# Side-chain substitutions in a nanobody against a Trichoplax SnoaL-like protein

The chosen site on the SnoaL-like domain-containing protein from Trichoplax offered a helix rich in alanine and leucine, a proline-containing loop, and nearby acidic and basic residues. A binder therefore had to cover nonpolar surface while accommodating exposed backbone and charges of both signs. All structures and binding outcomes here were computed, and none was measured experimentally.

Target sequence: MADIKTAIIAAEESYEAAINGTDLDAIVNHYTDDARVLPPGAETISGKEAIKEYFASLAALGIAKSEFVTEECGGEGTHGFLRYSSKLYKEDGSLFEEGKGVVLYSKDSDGTWKIFLDVANSNKQ

Starting nanobody (VHH): QVQLQESGGGLVQAGGSLRLSCAGSGRTSDIGYMAWFRQAPGKEREFVSSIRWGDGRTVYRDSVKGRFTIARDNAANAVYLQMNSLKPEDTAVYYCAAGNENTYKLYWGQGTQVTVSS

Co-folded model of the target and the binder:
Amino acid sequence: MADIKTAIIAAEESYEAAINGTDLDAIVNHYTDDARVLPPGAETISGKEAIKEYFASLAALGIAKSEFVTEECGGEGTHGFLRYSSKLYKEDGSLFEEGKGVVLYSKDSDGTWKIFLDVANSNKQ
Amino acid sequence: QVQLQESGGGLVQAGGSLRLSCAGSGRTSDIGYMAWFRQAPGKEREFVSSIRWGDGRTVYRDSVKGRFTIARDNAANAVYLQMNSLKPEDTAVYYCAAGNENTYKLYWGQGTQVTVSS
Repeated sequence: MADIKTAIIAAEESYEAAINGTDLDAIVNHYTDDARVLPPGAETISGKEAIKEYFASLAALGIAKSEFVTEECGGEGTHGFLRYSSKLYKEDGSLFEEGKGVVLYSKDSDGTWKIFLDVANSNKQ
Repeated sequence: QVQLQESGGGLVQAGGSLRLSCAGSGRTSDIGYMAWFRQAPGKEREFVSSIRWGDGRTVYRDSVKGRFTIARDNAANAVYLQMNSLKPEDTAVYYCAAGNENTYKLYWGQGTQVTVSS
């Protein structure tokens, strides 16, 4: 239980660092091969190639920095979850969006915790 | 669907300039922005620049600011990338992309090679 929480927090920190870098492959390597992303206001995005395209589209929209705050996390066995709040910023430092979400993790065969389901919800009306 | 055709790539000496063009056809009425990405051999595809269709707002990766300029031609459904002060590090296949803020989907062109020699 506590060991899983520590692992999930470390995975989230690694993921946030990748999100704020320029390497799209580094971002998608945090996902399982069959992962799904559920973004606000759009259809489900499935698989690493589509997820990479999703992050490319965010870069093209001018989203330059993401800040995440872990609200809760936990798990059992080879599965876990993390609930977060988020702020997305444009390159000029202005706020693009506030949101929240839940990510579900599974432990890979090599012991690495990866995201298999990523649900994002915008605070916008 | 949207179809994109890049042109203008080639070989140029360091310090030189190239102008890339990307023309869109098909269902272009839903384009919300157009963008350029590039991929050097053995590297990940990376964002270069984008322009919003409605208001012309531009975004540039830091390493190209001041050297590259993106521009649009709404009548031609086209976007251009003026690349000045080219460096060997700019050598890559350049891909045009088009998207819409509502879908997070990109339509990609086939790419055009830019080679900058010293």

Numbering is sequential along each chain and follows no antibody scheme. Substitutions were all in the binder, and each design was built on and compared with the baseline, the best design up to that point.

## 1. Ser29 to Phe, Arg57 to Asp

The variant combining Ser29 to Phe in CDR1 with Arg57 to Asp in CDR2 was predicted to bind more strongly than the starting design. Arg57 had lain near target Lys90, whereas Asp57 and both versions of residue 29 made no stable target contact. Relief of charge repulsion may have contributed, but neither substitution was isolated. Both were carried forward.

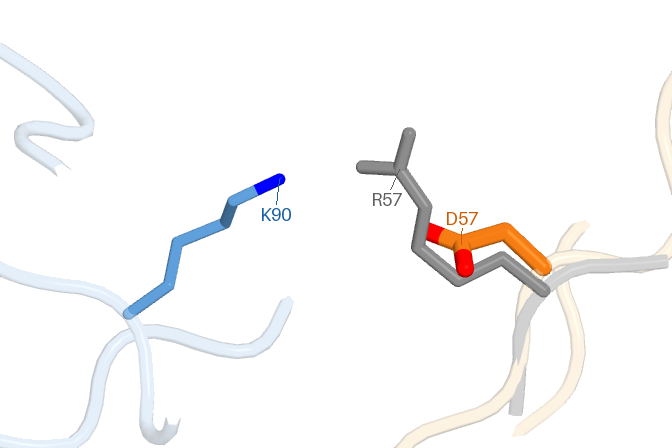
Arg57 to Asp near target Lys90, with the old side chain gray, the new one orange and target residues blue. Only one of the repeated predictions is pictured each time, with dashes for its possible hydrogen bonds; the text counts only contacts that most of the models share.

## 2. Tyr33 to Lys, Tyr104 to Phe

With Tyr33 to Lys in CDR1 and Tyr104 to Phe in CDR3, predicted binding was severely impaired. Tyr33 had rested on target Ala60 and Leu61, and Tyr104 on target Pro39, Ala42, Ile45, Tyr54 and Leu58. The variant could not be placed reliably, leaving the added charge and the missing hydroxyl as possible causes. The baseline stood.

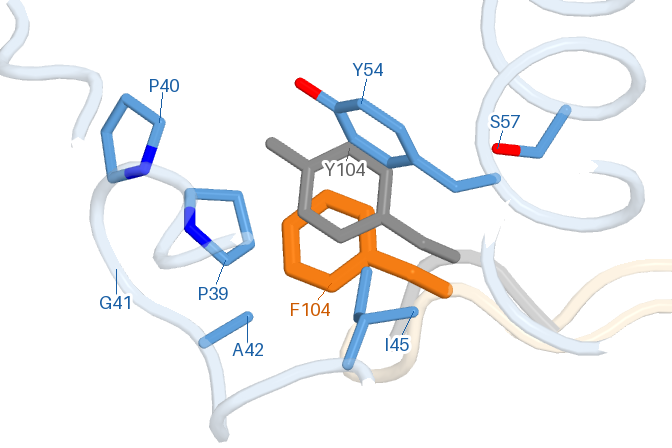
Tyr104 to Phe, overlaid on the earlier pose, with target Pro39, Ala42, Ile45 and Tyr54.

## 3. Glu101 to Gln

After Glu101 to Gln in CDR3, computed binding was on par with the baseline. Both side chains packed against target Leu61, and binder Tyr104 gained a hydrogen bond to the backbone of target Pro40. The charge at 101 apparently mattered little in this pose, and Glu was retained.

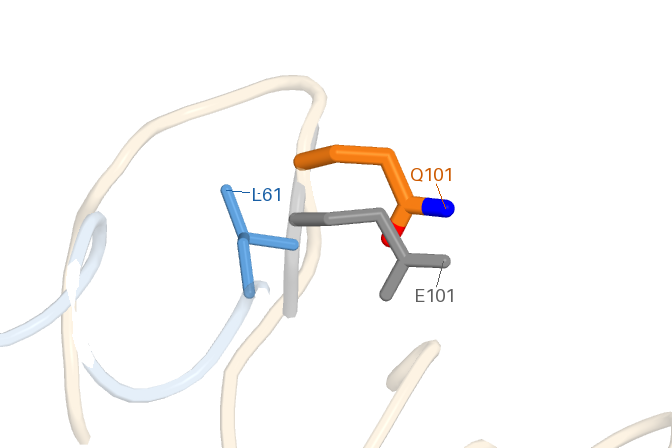
Glu101 to Gln beside target Leu61.

## 4. Glu101 to Leu, Tyr104 to Val

The Glu101 to Leu and Tyr104 to Val variant was expected to bind far more weakly than the baseline and was discarded. No dependable binding geometry emerged. Leucine could in principle suit target Leu61, but valine was probably too short to span the target surface that Tyr104 had covered.

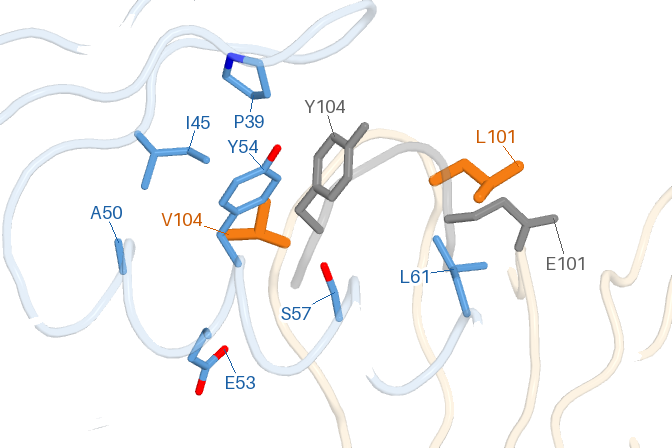
Tyr104 to Val and Glu101 to Leu, with target Pro39, Ile45, Tyr54 and Leu61.

## 5. Tyr33 to Gly

Tyr33 to Gly impaired predicted binding. Glycine only grazed target Ala60 and Leu61, and the binder shifted. Binder Phe47 lost its packing on target Ala60, while binder Ser50 moved its hydrogen bond from the target backbone at Ala60 to Ala59. New contacts from binder Ala35 and Arg52 apparently could not make up for the missing ring, so Tyr33 stayed.

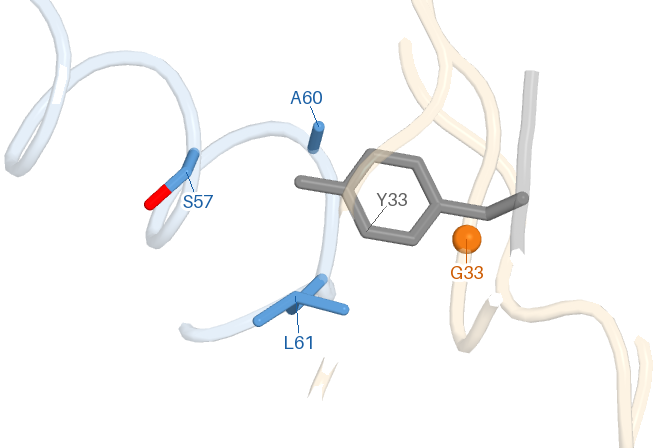
Tyr33 to Gly, with target Ser57, Ala60 and Leu61.

## 6. Glu101 to Tyr, Tyr104 to Leu

Following Glu101 to Tyr and Tyr104 to Leu, modelled binding was much worse than the baseline, and neither substitution was kept. The complex was too uncertain for contacts to be assigned. An aromatic ring at 101, previously next to target Leu61, did not appear to compensate for losing the one at 104.

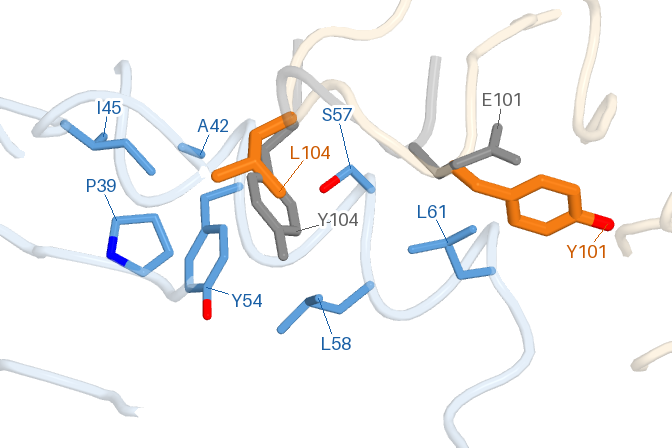
Tyr104 to Leu and Glu101 to Tyr, with target Pro39, Tyr54, Leu58 and Leu61.

## 7. Arg52 to Phe, Asp57 to Arg, Thr103 to Ser

The variant carrying Arg52 to Phe and Asp57 to Arg in CDR2, with Thr103 to Ser in CDR3, was predicted to bind more strongly. None of the old residues had engaged the target consistently. Phe52 now packed on target Leu61, Arg57 brushed it, and Ser103 remained out of stable contact. The added nonpolar packing was a plausible, though not isolated, explanation. This design became the baseline, restoring the original Arg57.

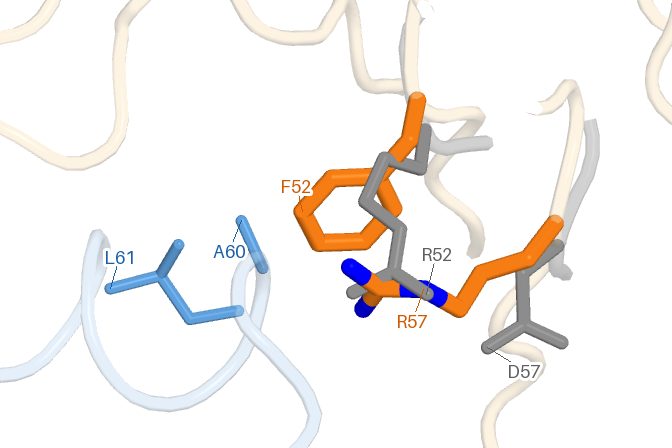
Arg52 to Phe and Asp57 to Arg, with target Ala60 and Leu61.

## 8. Tyr104 to Val, Leu106 to His

With Tyr104 to Val and Leu106 to His in CDR3, computed binding deteriorated sharply. In the baseline, Tyr104 now also touched target Leu61 and hydrogen-bonded to the backbone of target Pro40. Leu106 lay along target Glu53, Ala56 and Ser57, its backbone hydrogen-bonded to Glu53. The variant had no reliable placement to show which change mattered, and it was dropped.

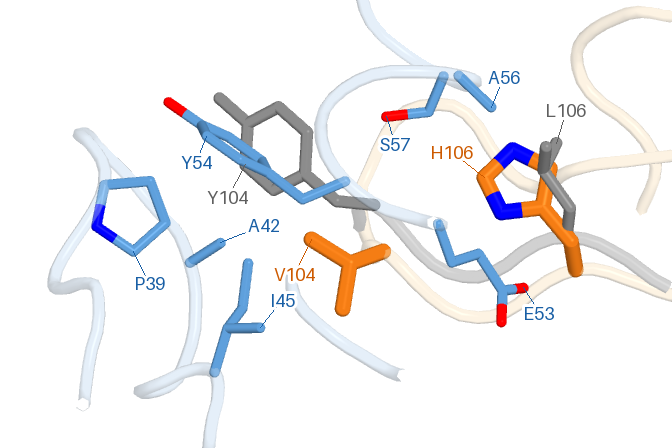
Tyr104 to Val and Leu106 to His, overlaid on the earlier pose, with target Pro39, Glu53, Tyr54 and Ala56.

## 9. Tyr104 to Leu

After Tyr104 to Leu alone, predicted binding was far below the baseline, which was retained. The binder again lacked a well-defined position. Leucine is shorter than tyrosine and has no hydroxyl to offer target Pro40, suggesting that hydrophobicity alone was insufficient here.

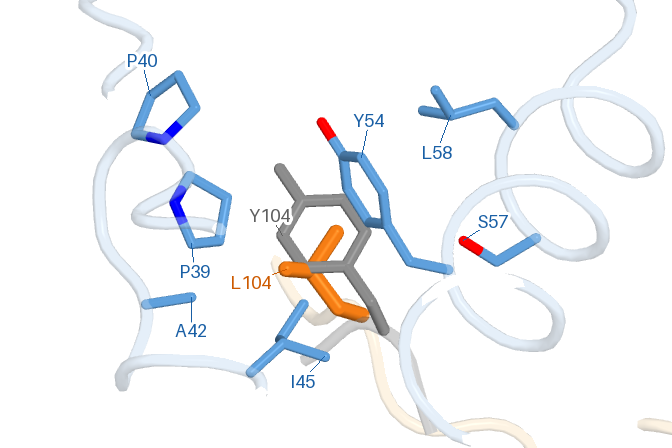
Tyr104 to Leu, with target Pro39, Pro40, Ile45 and Tyr54.

## 10. Tyr104 to Gln

The Tyr104 to Gln variant was expected to show much weaker binding. Glutamine still packed on target Ile45 and Tyr54 but lost target Pro39, Ala42, Leu58 and Leu61, along with the Pro40 hydrogen bond. A polar group without sufficient reach seemed inadequate too, and tyrosine remained.

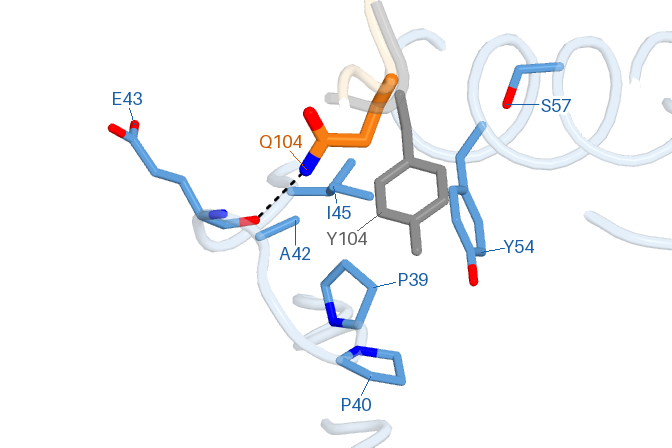
Tyr104 to Gln, with target Pro39, Pro40, Ile45 and Tyr54.

## 11. Phe52 to Arg, Tyr104 to Phe

Phe52 to Arg together with Tyr104 to Phe greatly impaired modelled binding. Arg52 made only marginal contact with target Leu61. Phe104 preserved packing on target Pro39, Ala42, Ile45 and Tyr54, but lost Leu58, Leu61 and the Pro40 hydrogen bond. Binder Glu44 also lost a salt bridge to target Lys52. Either substitution could have been responsible, and neither was adopted.

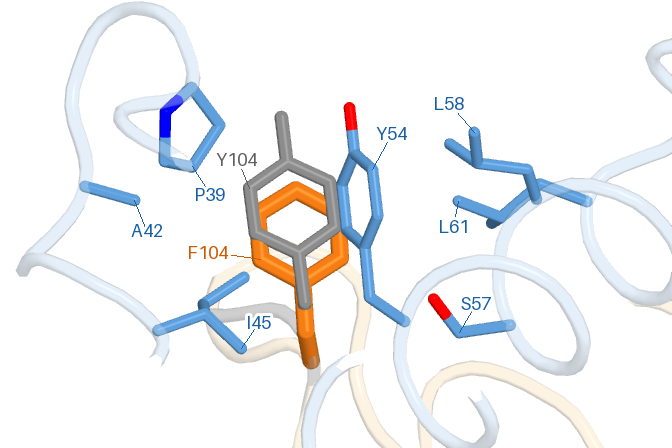
Tyr104 to Phe, with target Pro39, Tyr54, Leu58 and Leu61.

## 12. Tyr104 to Arg

After Tyr104 to Arg, predicted binding was better than the baseline. Arginine kept target Pro39, Tyr54 and Leu61, gave up Ala42, Ile45 and Leu58, and formed a salt bridge with target Glu97. It also packed on target Pro40 and hydrogen-bonded to it backbone to backbone. Its long aliphatic stem and charged tip probably suited a nonpolar patch with an acid beyond it.

The binder shifted as well, moving its Glu44 away from the like-charged target Asp25 and letting its Arg57 hydrogen-bond to the backbone of target Leu61. Arg104 was carried forward.

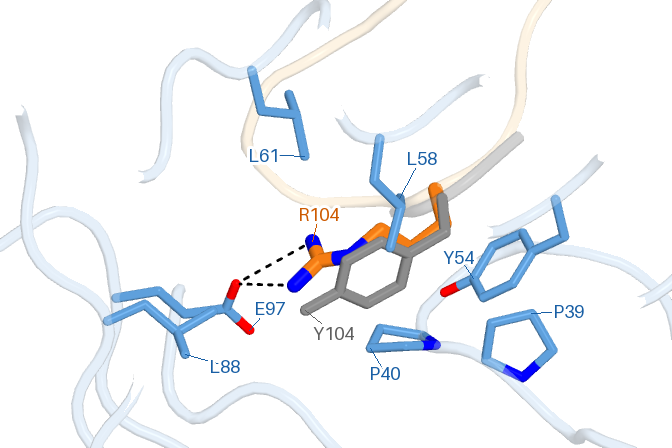
Tyr104 to Arg, with the old binder overlaid on the new pose, among target Pro39, Pro40, Tyr54, Leu61 and Glu97.

## 13. Gly32 to Tyr, Ser103 to Thr, Arg104 to Phe

The variant with Gly32 to Tyr in CDR1, Ser103 to Thr and Arg104 to Phe was predicted to bind more weakly. Tyr32 gained contact with target Leu61, while Thr103 lost serine's contact with target Gly41. Phe104 packed broadly but lacked the bonds to target Glu97 and Pro40, and a shift returned binder Glu44 to target Asp25. These polar changes may have outweighed the packing, and the baseline was kept.

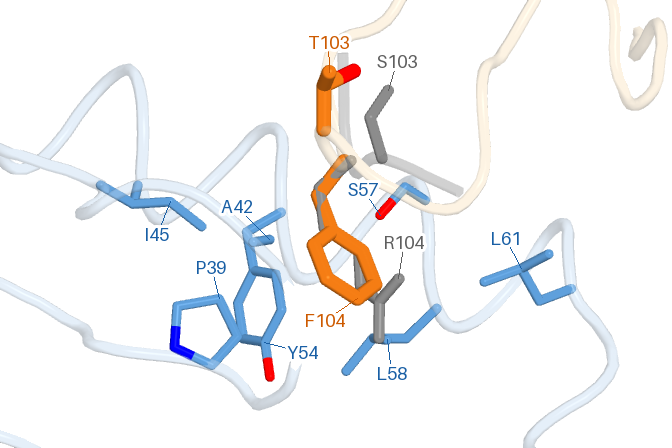
Arg104 to Phe and Ser103 to Thr, with the old binder overlaid on the new pose, near target Pro39, Ala42, Tyr54 and Leu58.

## 14. Arg57 to Phe, Glu101 to Asp, Ser103 to Tyr

With Arg57 to Phe, Glu101 to Asp and Ser103 to Tyr, computed binding was strongly impaired, and the design was set aside. Arg57 had bonded to the backbone of target Leu61, which a phenylalanine side chain cannot do. Glu101 had packed on target Phe96, and Ser103 on target Gly41. Without a trustworthy structure, the loss could not be apportioned.

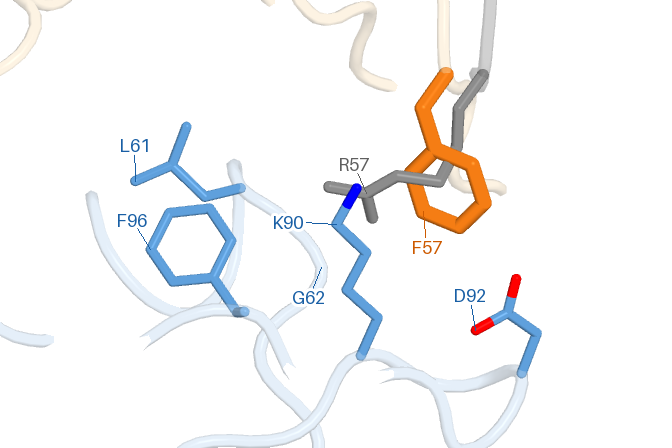
Arg57 to Phe, with target Leu61, Gly62, Lys90 and Phe96.

## 15. Arg57 to His, Ser103 to Tyr

After Arg57 to His and Ser103 to Tyr, expected binding was far worse than the baseline. His57 had no persistent target contact, and Tyr103 left target Gly41 and scarcely reached Ala42. Binder Glu101, Asn102 and Arg104 lost packing on target Phe96, Lys124 and Pro39, respectively. Either the lost reach at 57 or the bulk at 103 may have unsettled CDR3, and neither was retained.

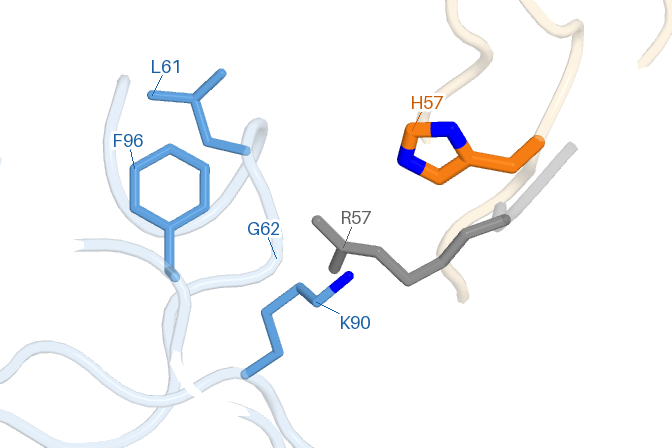
Arg57 to His, with target Leu61, Gly62, Lys90 and Phe96.

## 16. Ser50 to Arg, Arg57 to Leu, Val59 to Ile

The CDR2 variant Ser50 to Arg, Arg57 to Leu and Val59 to Ile was predicted to bind far more weakly and was not kept. Its placement was uncertain. Ser50 had hydrogen-bonded to the backbone of target Ala60, and Val59 had rested on target Gly62. Larger residues may have crowded these close contacts, while Leu57 could not supply arginine's hydrogen bond.

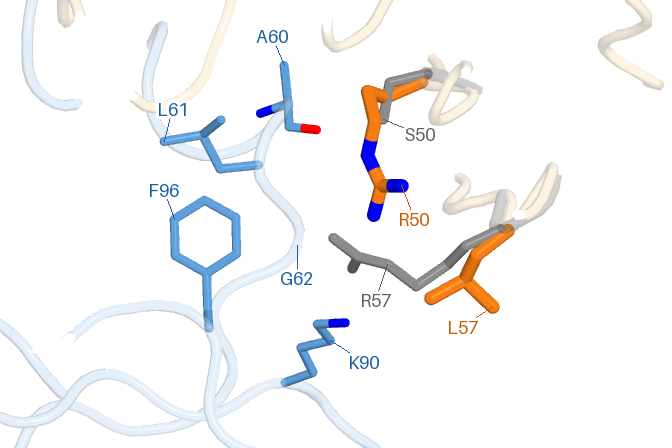
Ser50 to Arg and Arg57 to Leu, overlaid on the earlier pose, with target Ala60, Leu61, Gly62 and Lys90.

## 17. Ser103 to Trp, Arg104 to Ile

Ser103 to Trp with Arg104 to Ile severely impaired predicted binding. Trp103 found no lasting contact, and Ile104 packed on target Pro39, Ile45 and Tyr54 without the bonds to Pro40 or Glu97. The binder moved, and its Glu44 exchanged the salt bridge with target Lys52 for a presumably unfavorable approach to target Asp23. The baseline was unchanged.

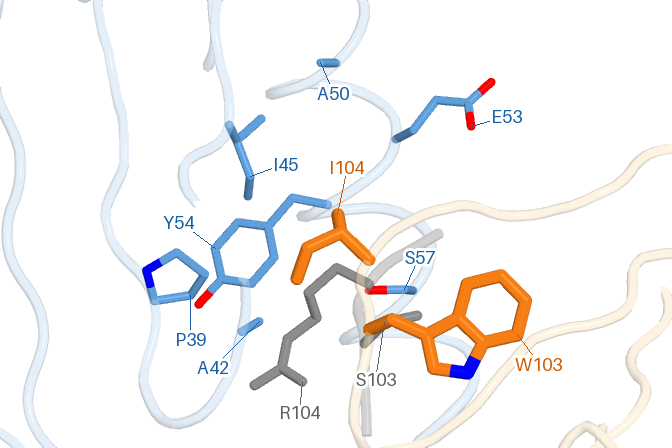
Arg104 to Ile and Ser103 to Trp, with the old binder overlaid on the new pose, near target Pro39, Ala42, Ile45 and Tyr54.

## 18. Arg104 to Val

After Arg104 to Val, modelled binding was much worse than the baseline. Valine touched only target Ile45 and Tyr54, and binder Glu44 shifted from target Lys52 toward Asp23 and Asp25. This isolated substitution suggested that residue 104 helped set the orientation of the whole binder. Arginine was kept.

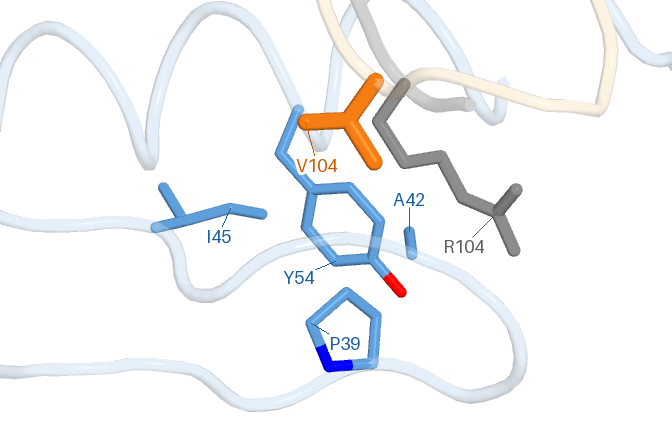
Arg104 to Val, with the old binder overlaid on the new pose, among target Pro39, Ala42, Ile45 and Tyr54.

## Best design and target preferences

Design 12 was the best overall, with a confidently modelled interface and far better predicted binding than the start. It differed from the start by Ser29 to Phe, Arg52 to Phe, Thr103 to Ser and Tyr104 to Arg.

Final sequence: QVQLQESGGGLVQAGGSLRLSCAGSGRTFDIGYMAWFRQAPGKEREFVSSIFWGDGRTVYRDSVKGRFTIARDNAANAVYLQMNSLKPEDTAVYYCAAGNENSRKLYWGQGTQVTVSS

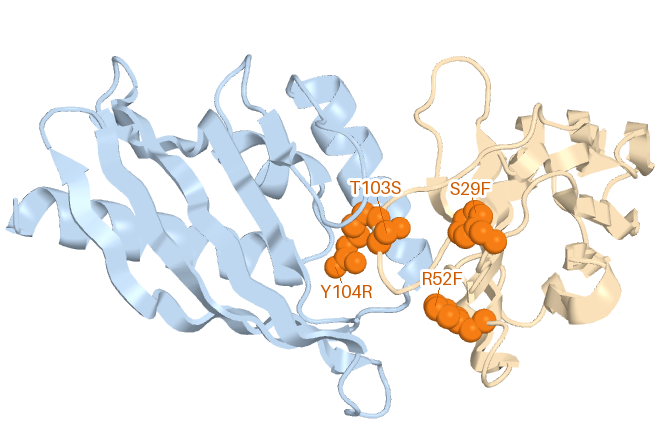
The final complex, with the target pale blue, the binder pale orange and side chains that differ from the start shown as orange spheres.

The predictions favored a long, polar-tipped side chain at binder position 104. Arginine, crossing target Pro39, Tyr54 and Leu61 to reach Glu97, did best, followed by tyrosine. Leucine, glutamine and valine each fared poorly alone, as did combinations containing phenylalanine or isoleucine.

Against the target helix, the favored arrangement placed binder Tyr33 and Phe52 on Leu61, with framework Phe37 and Phe47 on Ala60. Binder Ser50 and Arg57 hydrogen-bonded to the exposed target backbone, Arg57 despite its proximity to target Lys90. Binder Glu44 paired with target Lys52, away from target Asp23 and Asp25.

Beyond short side chains at 104, the predictions argued against removing the ring at 33. On the weaker evidence of combined substitutions, they also disfavored enlarging binder Ser50, Val59 or Ser103, or replacing Arg57 once Arg104 was in place.